# Designing a minibinder against protein S100

Target, protein S100: MSKPTETERCIESLIAVFQKYSGKDGNSFQLSKTEFLSFMNTELAAFTKNQKDPGVLDRMMKKLDLNSDGQLDFQEFLNLIGGLAVACHESFVKASQKRV

Starting binder: SNFLSEFFAEFLFNGNGNFDAEDFLEALAESDSPFDRALFRLFLILIVESSGEVKLSPREKKIFKNFLKRNPDLDEDFKKKIERIIERS

Structure prediction before any mutation:
């Protein structure tokens, strides 16, 4: 492709950040718990600092880890990102409906 | 399936007010991080594809306008769709 679409640019960015944080422990295809926490506290600091429940990241990791191997593959990582995007969108739509 | 999205909605909307979506979105839109800007673009893609009436708050309009200003390399058709949402709000 000579020029990526906005969707393609978004996908490229998601792949790049996953690769940036995965593989420090020798497996570039998965995030360890340590790598997940580093990603959350660095790239999603606005989300993590707004959480008043200290166990939220542990519970998020457990729900995302569908095969229960203690690590997140790229598909499980995308479920996190998609879930955040959907939650923000639903909050926006609900608030917008109240203004009508 | 949106099973995980329903759990994250619970964390964000029903978790004793632990998440302010406008603060989060503003932080993403104004971040210098390429990832944060990409995540905000994902949110905008969802807004553009929404059916029904979308009405931005004054704060949301400012957030969207500032993001467009800071990201001049956005696809023009995508930018125009966002501008229409701002204008009709």
């Amino acid at each position: 492709m000579s020029k990526p679409t906005e969707t393609e640019r978004c996908i490229e960015s998601l792949i790049a950040v996953f690769q940036k944080y995965s593989g420090k422990d020798g497996n570039s295809f998965q995030l360890s718990k340590t790598e997940f926490l580093s990603f959350m506290n660095t790239e999603l600091a606005a989300f993590t600092k707004n959480q008043k429940d200290p166990g939220v990241l542990d519970r998020m990791m457990k729900k995302l880890d569908l095969n229960s191997d203690g690590q997140l593959d790229f598909q499980e990582f995308l479920n996190l990102i998609g879930g955040l995007a959907v939650a923000c969108h639903e909050s926006f739509v609900k608030a917008s409906q109240k203004r009508v | 399936s949106n099973f995980l999205s329903e759990f994250f909605a619970e964390f964000l909307f029903n978790g004793n007010g632990n998440f302010d979506a406008e603060d989060f979105l503003e932080a993403l839109a104004e971040s210098d991080s390429p990832f944060d800007r990409a995540l905000f673009r994902l949110f905008l893609i969802l807004i553009v594809e929404s059916s029904g009436e979308v009405k931005l708050s004054p704060r949301e309009k400012k957030i969207f306008k500032n993001f467009l200003k800071r990201n001049p390399d956005l696809d023009e058709d995508f930018k125009k769709k966002i501008e229409r949402i701002i204008e009709r709000s």

All structures and binding outcomes described here were predicted from computer models of the complex, and none was measured.

## Trial 1: A9K and E53R

With A9K and E53R, predicted binding was on par with that of the starting design, which remained the reference. Binder position 9, in helix 1, made no lasting target contact as alanine or lysine. Loop position 53 only grazed target S96, whichever charge it carried, so neither change had much interface to act on.

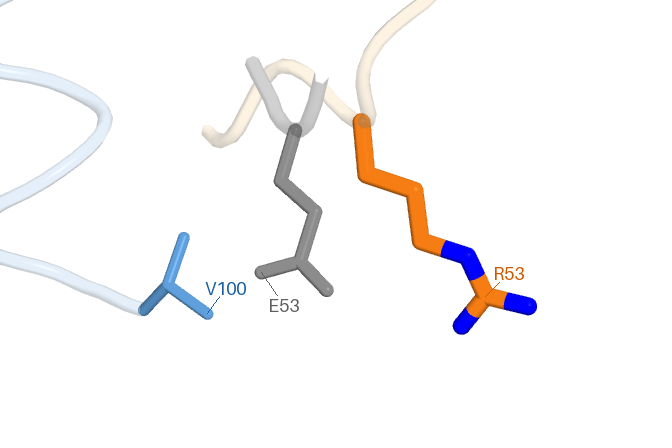
Binder change E53R near target V100, with the old side chain gray, the new one orange and target residues blue. In every panel, a dashed line is a polar contact in that particular model; the text counts only contacts that most of the models share.

## Trial 2: A9K and L12F

A binder carrying A9K and L12F was predicted to match the reference, and neither change was kept. Binder K9 again found no steady partner. In helix 1, L12 had rested against target F47, and phenylalanine extended that contact to target G83, L84 and A87. This largely nonpolar patch evidently had room for a ring, though filling it brought no apparent advantage.

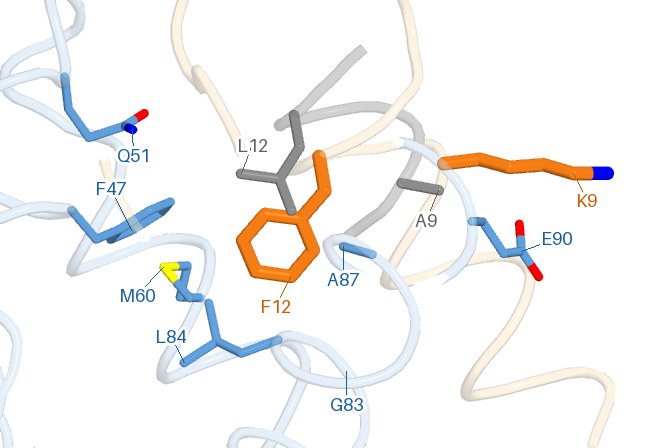
Binder changes L12F and A9K, shown with target F47, Q51, M60, G83, L84, A87 and E90.

## Trial 3: R41A and K55R

For the variant with R41A and K55R, predicted affinity improved, and it became the reference. Binder R41, in helix 3, had formed a salt bridge with target E6 while lying close to the like-charged target R9. Alanine only brushed target E6 and C10. Binder R37 took over both the salt bridge and the proximity to R9, and binder L74 settled against target E6.

Loop position 55 kept its backbone hydrogen bonds to target S96 and R99. Removing the bulky R41 may have let its neighbors fit better, but the effects of the two changes were not separated.

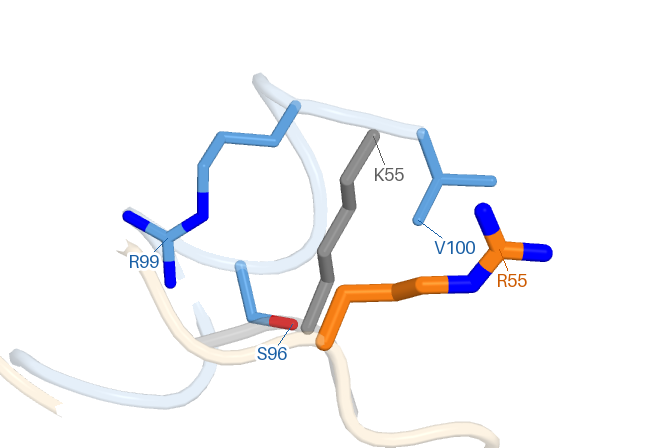
Binder change K55R beside target S96, R99 and V100.

## Trial 4: F8W, E53A and R55T

Relative to the reference, the variant with F8W, E53A and R55T probably bound the same in the model and was set aside. Binder F8, in helix 1, lay against target L80, G83 and L84. Tryptophan also reached target F47, M60 and A87 and donated a hydrogen bond to the backbone of target L80.

Binder A53 still only skimmed target S96, and T55 preserved the backbone hydrogen bonds to target S96 and R99. Such bonds do not require a particular side chain, which may explain why threonine was tolerated.

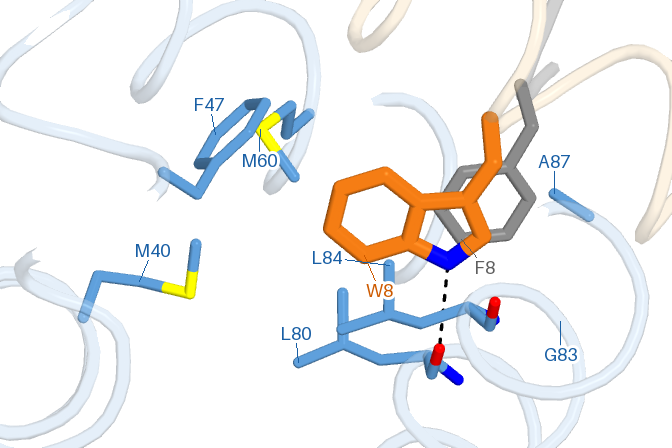
Binder change F8W among target M40, F47, M60, L80, G83, L84 and A87.

## Trial 5: L4I, L12I and L42Y

After L4I, L12I and L42Y, the modeled binder likely bound more loosely, so the reference stood. In helix 1, binder I4 added target L64 to the existing contact with target N79, but I12 largely lost leucine's hold on target F47 and L84. In helix 3, Y42 met target A85 as leucine had, while binder L74 lost contact with target E6.

Isoleucine branches closer to the backbone than leucine and may have fitted position 12 poorly, although the tyrosine could also have contributed.

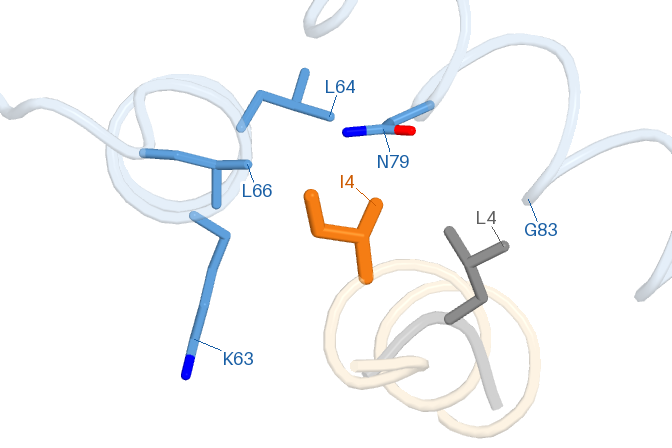
Binder change L4I near target K63, L64, L66, N79 and G83.

## Trial 6: F13E and A27M

F13E and A27M, when placed in the reference, left predicted binding where it was and were not retained. Binder position 13, in helix 1, went from no stable contact to a glancing one with target S91. In helix 2, methionine pressed against target A46, which alanine had hardly reached, but binder F24 lost its own contact with A46. One nonpolar contact seems to have replaced another.

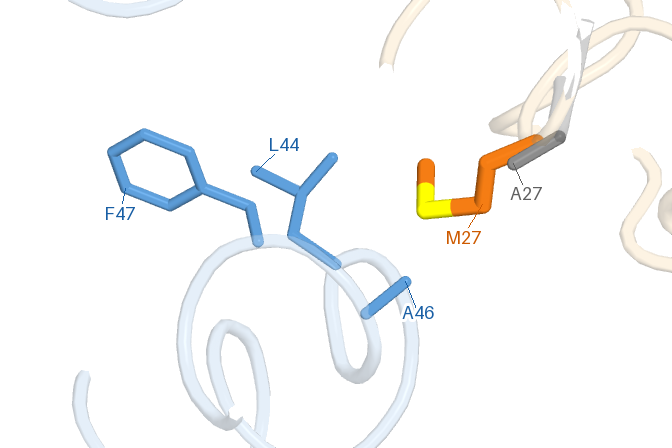
Binder change A27M beside target L44, A46 and F47.

## Trial 7: I47V and E53R

With I47V and E53R, predicted binding was better than that of the reference, and both changes were carried forward. The smaller valine in helix 3 kept isoleucine's contact with target F92, while binder R53 had no steady target partner. Elsewhere in helix 3, binder L39 gained contacts with target L84 and A85, and A41 with target E6.

Trimming position 47 may have let the helix sit more snugly. The neutral result with E53R in trial 1 fitted this reading, but I47V was never tested alone.

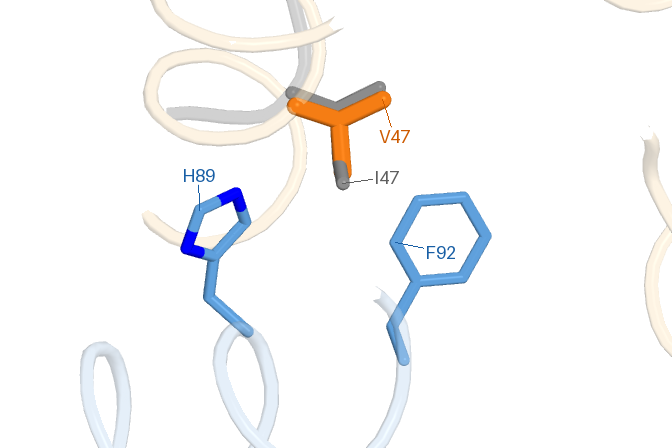
Binder change I47V beside target H89 and F92.

## Trial 8: A27V and A38S

With A27V and A38S in place, the variant was expected to equal the reference, which was retained. Binder V27 firmed up the slight contact with target A46. In helix 3, A38 had only skirted target C10 and S13, whereas serine lay against C10 and hydrogen-bonded to S13. A new hydrogen bond can yield little when both partners must give up bonds to water, as may have happened here.

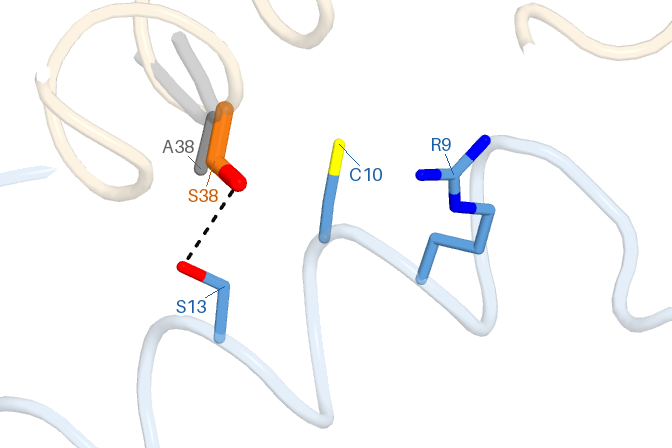
Binder change A38S near target R9, C10 and S13.

## Trial 9: A9K and L39I

For the variant with A9K and L39I, computed affinity held steady, and the reference was unchanged. Binder K9 still had no consistent contact. In helix 3, isoleucine gave up leucine's packing against target L84 and A85 and only brushed target L44 and I81.

Binder A38 gained contact with target C10. Binder S33 lost its hydrogen bond to target E43, but binder D36 was no longer close to that like charge. These gains and losses may have canceled.

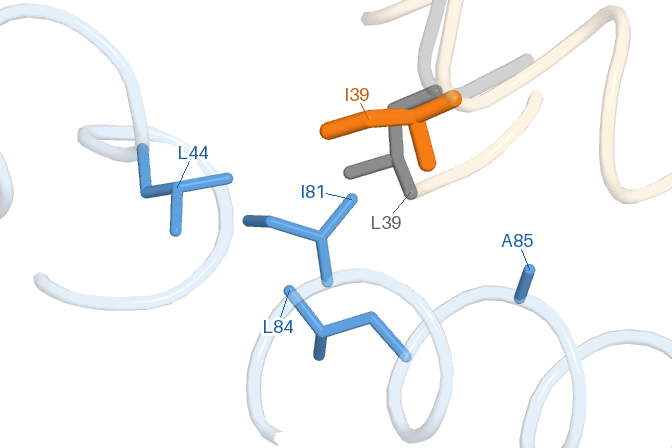
Binder change L39I among target L44, I81, L84 and A85.

## Trial 10: F7E, L12F and A21L

Relative to the reference, F7E, L12F and A21L together probably made no difference to predicted binding and were not adopted. Binder F7, in helix 1, had covered target M60, K63 and L64. Glutamate touched only K63 and formed a salt bridge with it, while binder E10 lost its bridge to the same lysine.

Binder F12 added target M60 to its contact with target F47. In helix 2, L21 lay across target C88, S91 and F92, where alanine had made little contact. However, binder F11 lost target R59 and binder F19 lost target C88, so contacts appeared mainly to be redistributed.

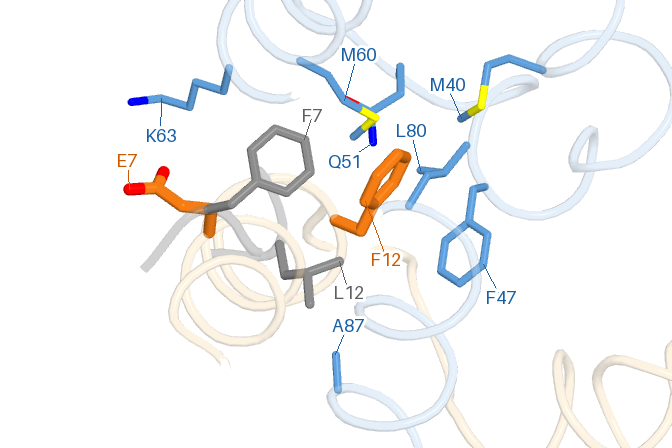
Binder changes L12F and F7E, shown with target M40, F47, Q51, M60, K63, L80 and A87.

## Trial 11: I45V and R55K

After I45V and R55K, the binder likely bound far more loosely in the model, and both changes were discarded. Binder I45, in helix 3, had leaned on target T7, which the shorter valine scarcely reached. K55 kept the backbone hydrogen bonds to target S96 and R99 and also lay against R99.

Binder F19 gained target A87, but along helix 3, L39 lost target L84 and A85, and L46 lost target V86. Shortening position 45 may have unseated this helix, though a role for the return to lysine could not be excluded.

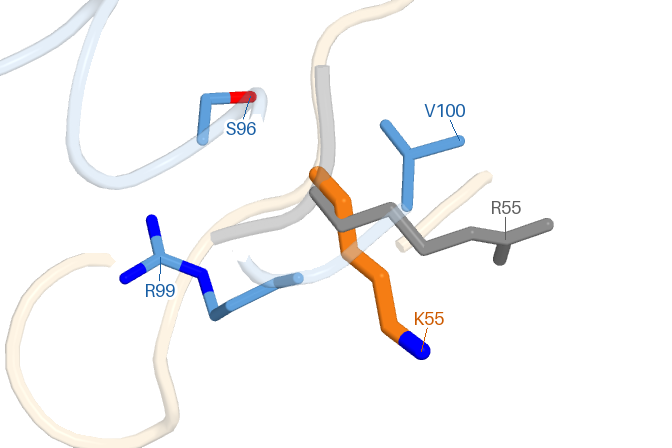
Binder change R55K beside target S96, R99 and V100.

## Trial 12: L4I, F7E and F35L

L4I, F7E and F35L, when placed in the reference, shifted predicted binding favorably, and this variant became the new reference. Binder I4 only grazed target L66 and N79, where leucine had rested on target N79 and G83. E7 again traded broad nonpolar contact for the salt bridge to target K63, replacing that of binder E10.

In helix 3, binder F35 had reached target L14, V17, F39, E43, L44 and I81, of which leucine kept F39, E43 and L44. Binder A38 gained target C10 and L39 gained target I81, while F24 lost target L44. Binder D36 no longer lay near the like-charged target E43. A smaller residue at position 35 may have let the helix settle and eased that repulsion, but no variant isolated it.

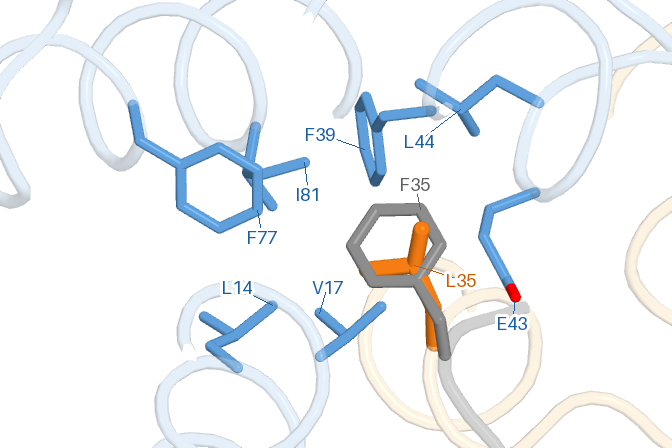
Binder change F35L among target L14, V17, F39, E43, L44, F77 and I81.

## Trial 13: A21L and P34K

With A21L and P34K, predicted binding was worse than that of the reference, which stayed in place. Binder L21 extended alanine's contact with target C88 to S91 and F92, but binder L25 lost C88. At the start of helix 3, K34 only brushed target S13, as proline had, along with target E43. Binder R37 lost its packing against target R9, and contact with target I81 passed from binder L39 to L35.

Proline often suits the first turn of a helix. Because A21L had been tolerated in trial 10, losing P34 was a plausible, though unproven, cause.

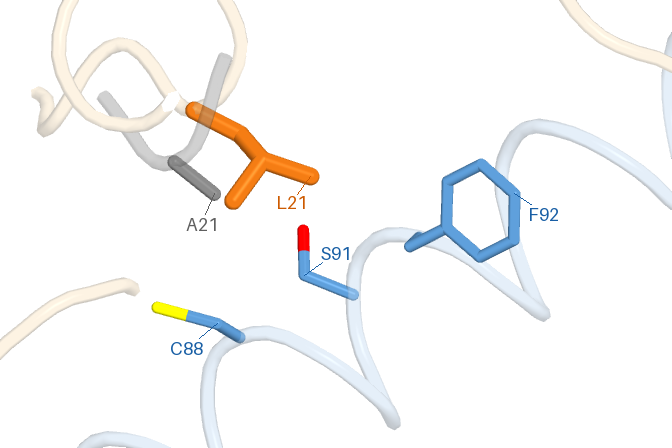
Binder change A21L beside target C88, S91 and F92.

## Trial 14: I4L and S33N

A binder with I4L and S33N was predicted to do about as well as the reference, so neither change was carried forward. Leucine at binder position 4 made firmer contact with target L66. In the loop before helix 3, serine had only grazed target E43, and asparagine did little more with target T42 and E43. Both positions seemed tolerant of conservative replacements.

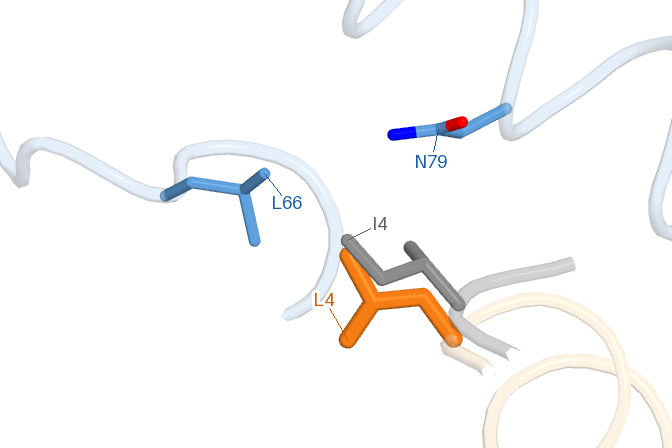
Binder change I4L near target L66 and N79.

## Trial 15: L12Y and P34H

For the variant with L12Y and P34H, predicted affinity declined, and the reference was kept. Binder Y12 left target F47 and L84 and lay against target V56 instead. Since phenylalanine had kept the F47 contact, tyrosine's polar hydroxyl may have been unsuited to that patch.

Binder H34, like proline, hardly touched target S13, and binder R37 again lost its packing against target R9. That loss accompanied both replacements of P34, so either change could have been responsible.

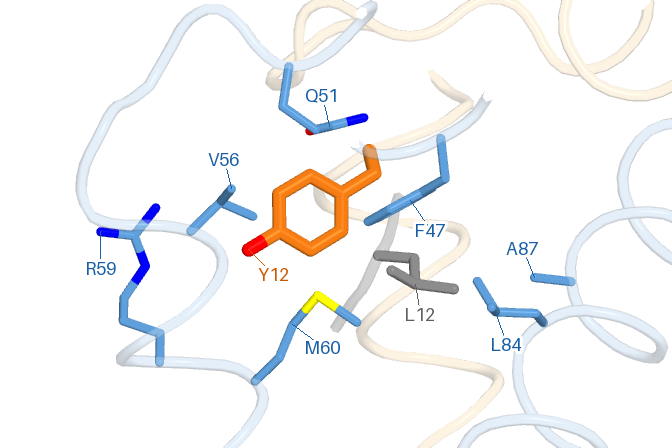
Binder change L12Y, shown with target F47, Q51, V56, R59, M60, L84 and A87.

## Trial 16: F8W and S50I

Relative to the reference, the variant with F8W and S50I probably bound far worse in the model and was dropped. Binder W8 kept phenylalanine's contacts with target M60, L80 and G83, added target M40, L44, F47 and L84, and hydrogen-bonded to the backbone of L80. Helix 1 gained other contacts too, but binder F11 lost target R59, L12 lost target L84, and L25 in helix 2 lost target C88.

Binder S50, in the loop after helix 3, had hydrogen-bonded to target H89. Isoleucine has no hydroxyl and only skimmed target H89 and V93. As F8W had been tolerated in trial 4, the lost bond was a likely contributor, although tryptophan may also have fitted this later reference less well.

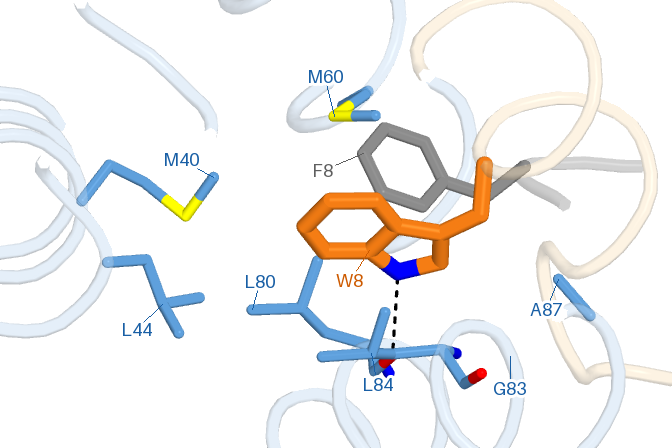
Binder change F8W, with the old binder overlaid on the new pose, among target M40, L44, M60, L80, G83, L84 and A87.

## The resulting design

The best design was the one from trial 12, carrying L4I, F7E, F35L, R41A, I47V, E53R and K55R. It was predicted to bind far better than the starting design, and its interface was modeled with confidence.

Final binder: SNFISEEFAEFLFNGNGNFDAEDFLEALAESDSPLDRALFALFLILVVESSGRVRLSPREKKIFKNFLKRNPDLDEDFKKKIERIIERS

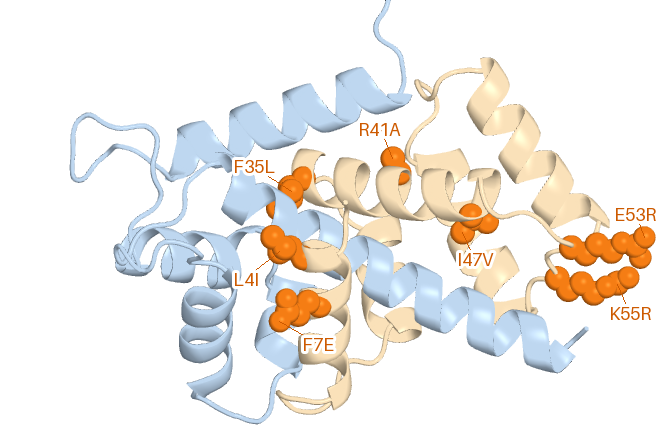
The whole final complex, with the target pale blue, the binder pale orange and side chains that differ from the start shown as orange spheres.

## What the target wants from a binder

The predictions favored a broad nonpolar interface. Binder F8, F11 and L12 covered the target surface around F47, M60, L80 and L84, with leucine or phenylalanine acceptable at position 12. Binder F19, F24 and L25 gathered around target C88. In helix 3, L35 met target F39 and L44, while L39, F43, L46 and V47 followed the target helix from I81 to F92. Smaller side chains at binder positions 35, 41 and 47 each belonged to a set of changes with better predicted binding, whereas extra bulk often just redistributed contacts.

Polar contacts completed the favored interface. Binder E7, R37, E60 and D73 formed salt bridges with target K63, E6, R99 and R9, respectively. Binder S50 hydrogen-bonded to target H89, and position 55 held target S96 and R99 through its backbone.

The predictions argued for keeping binder P34, I45 and S50, and for avoiding isoleucine or tyrosine at position 12 and tyrosine at position 42. Each of these cautions came from combined changes, so none was established for a single residue alone.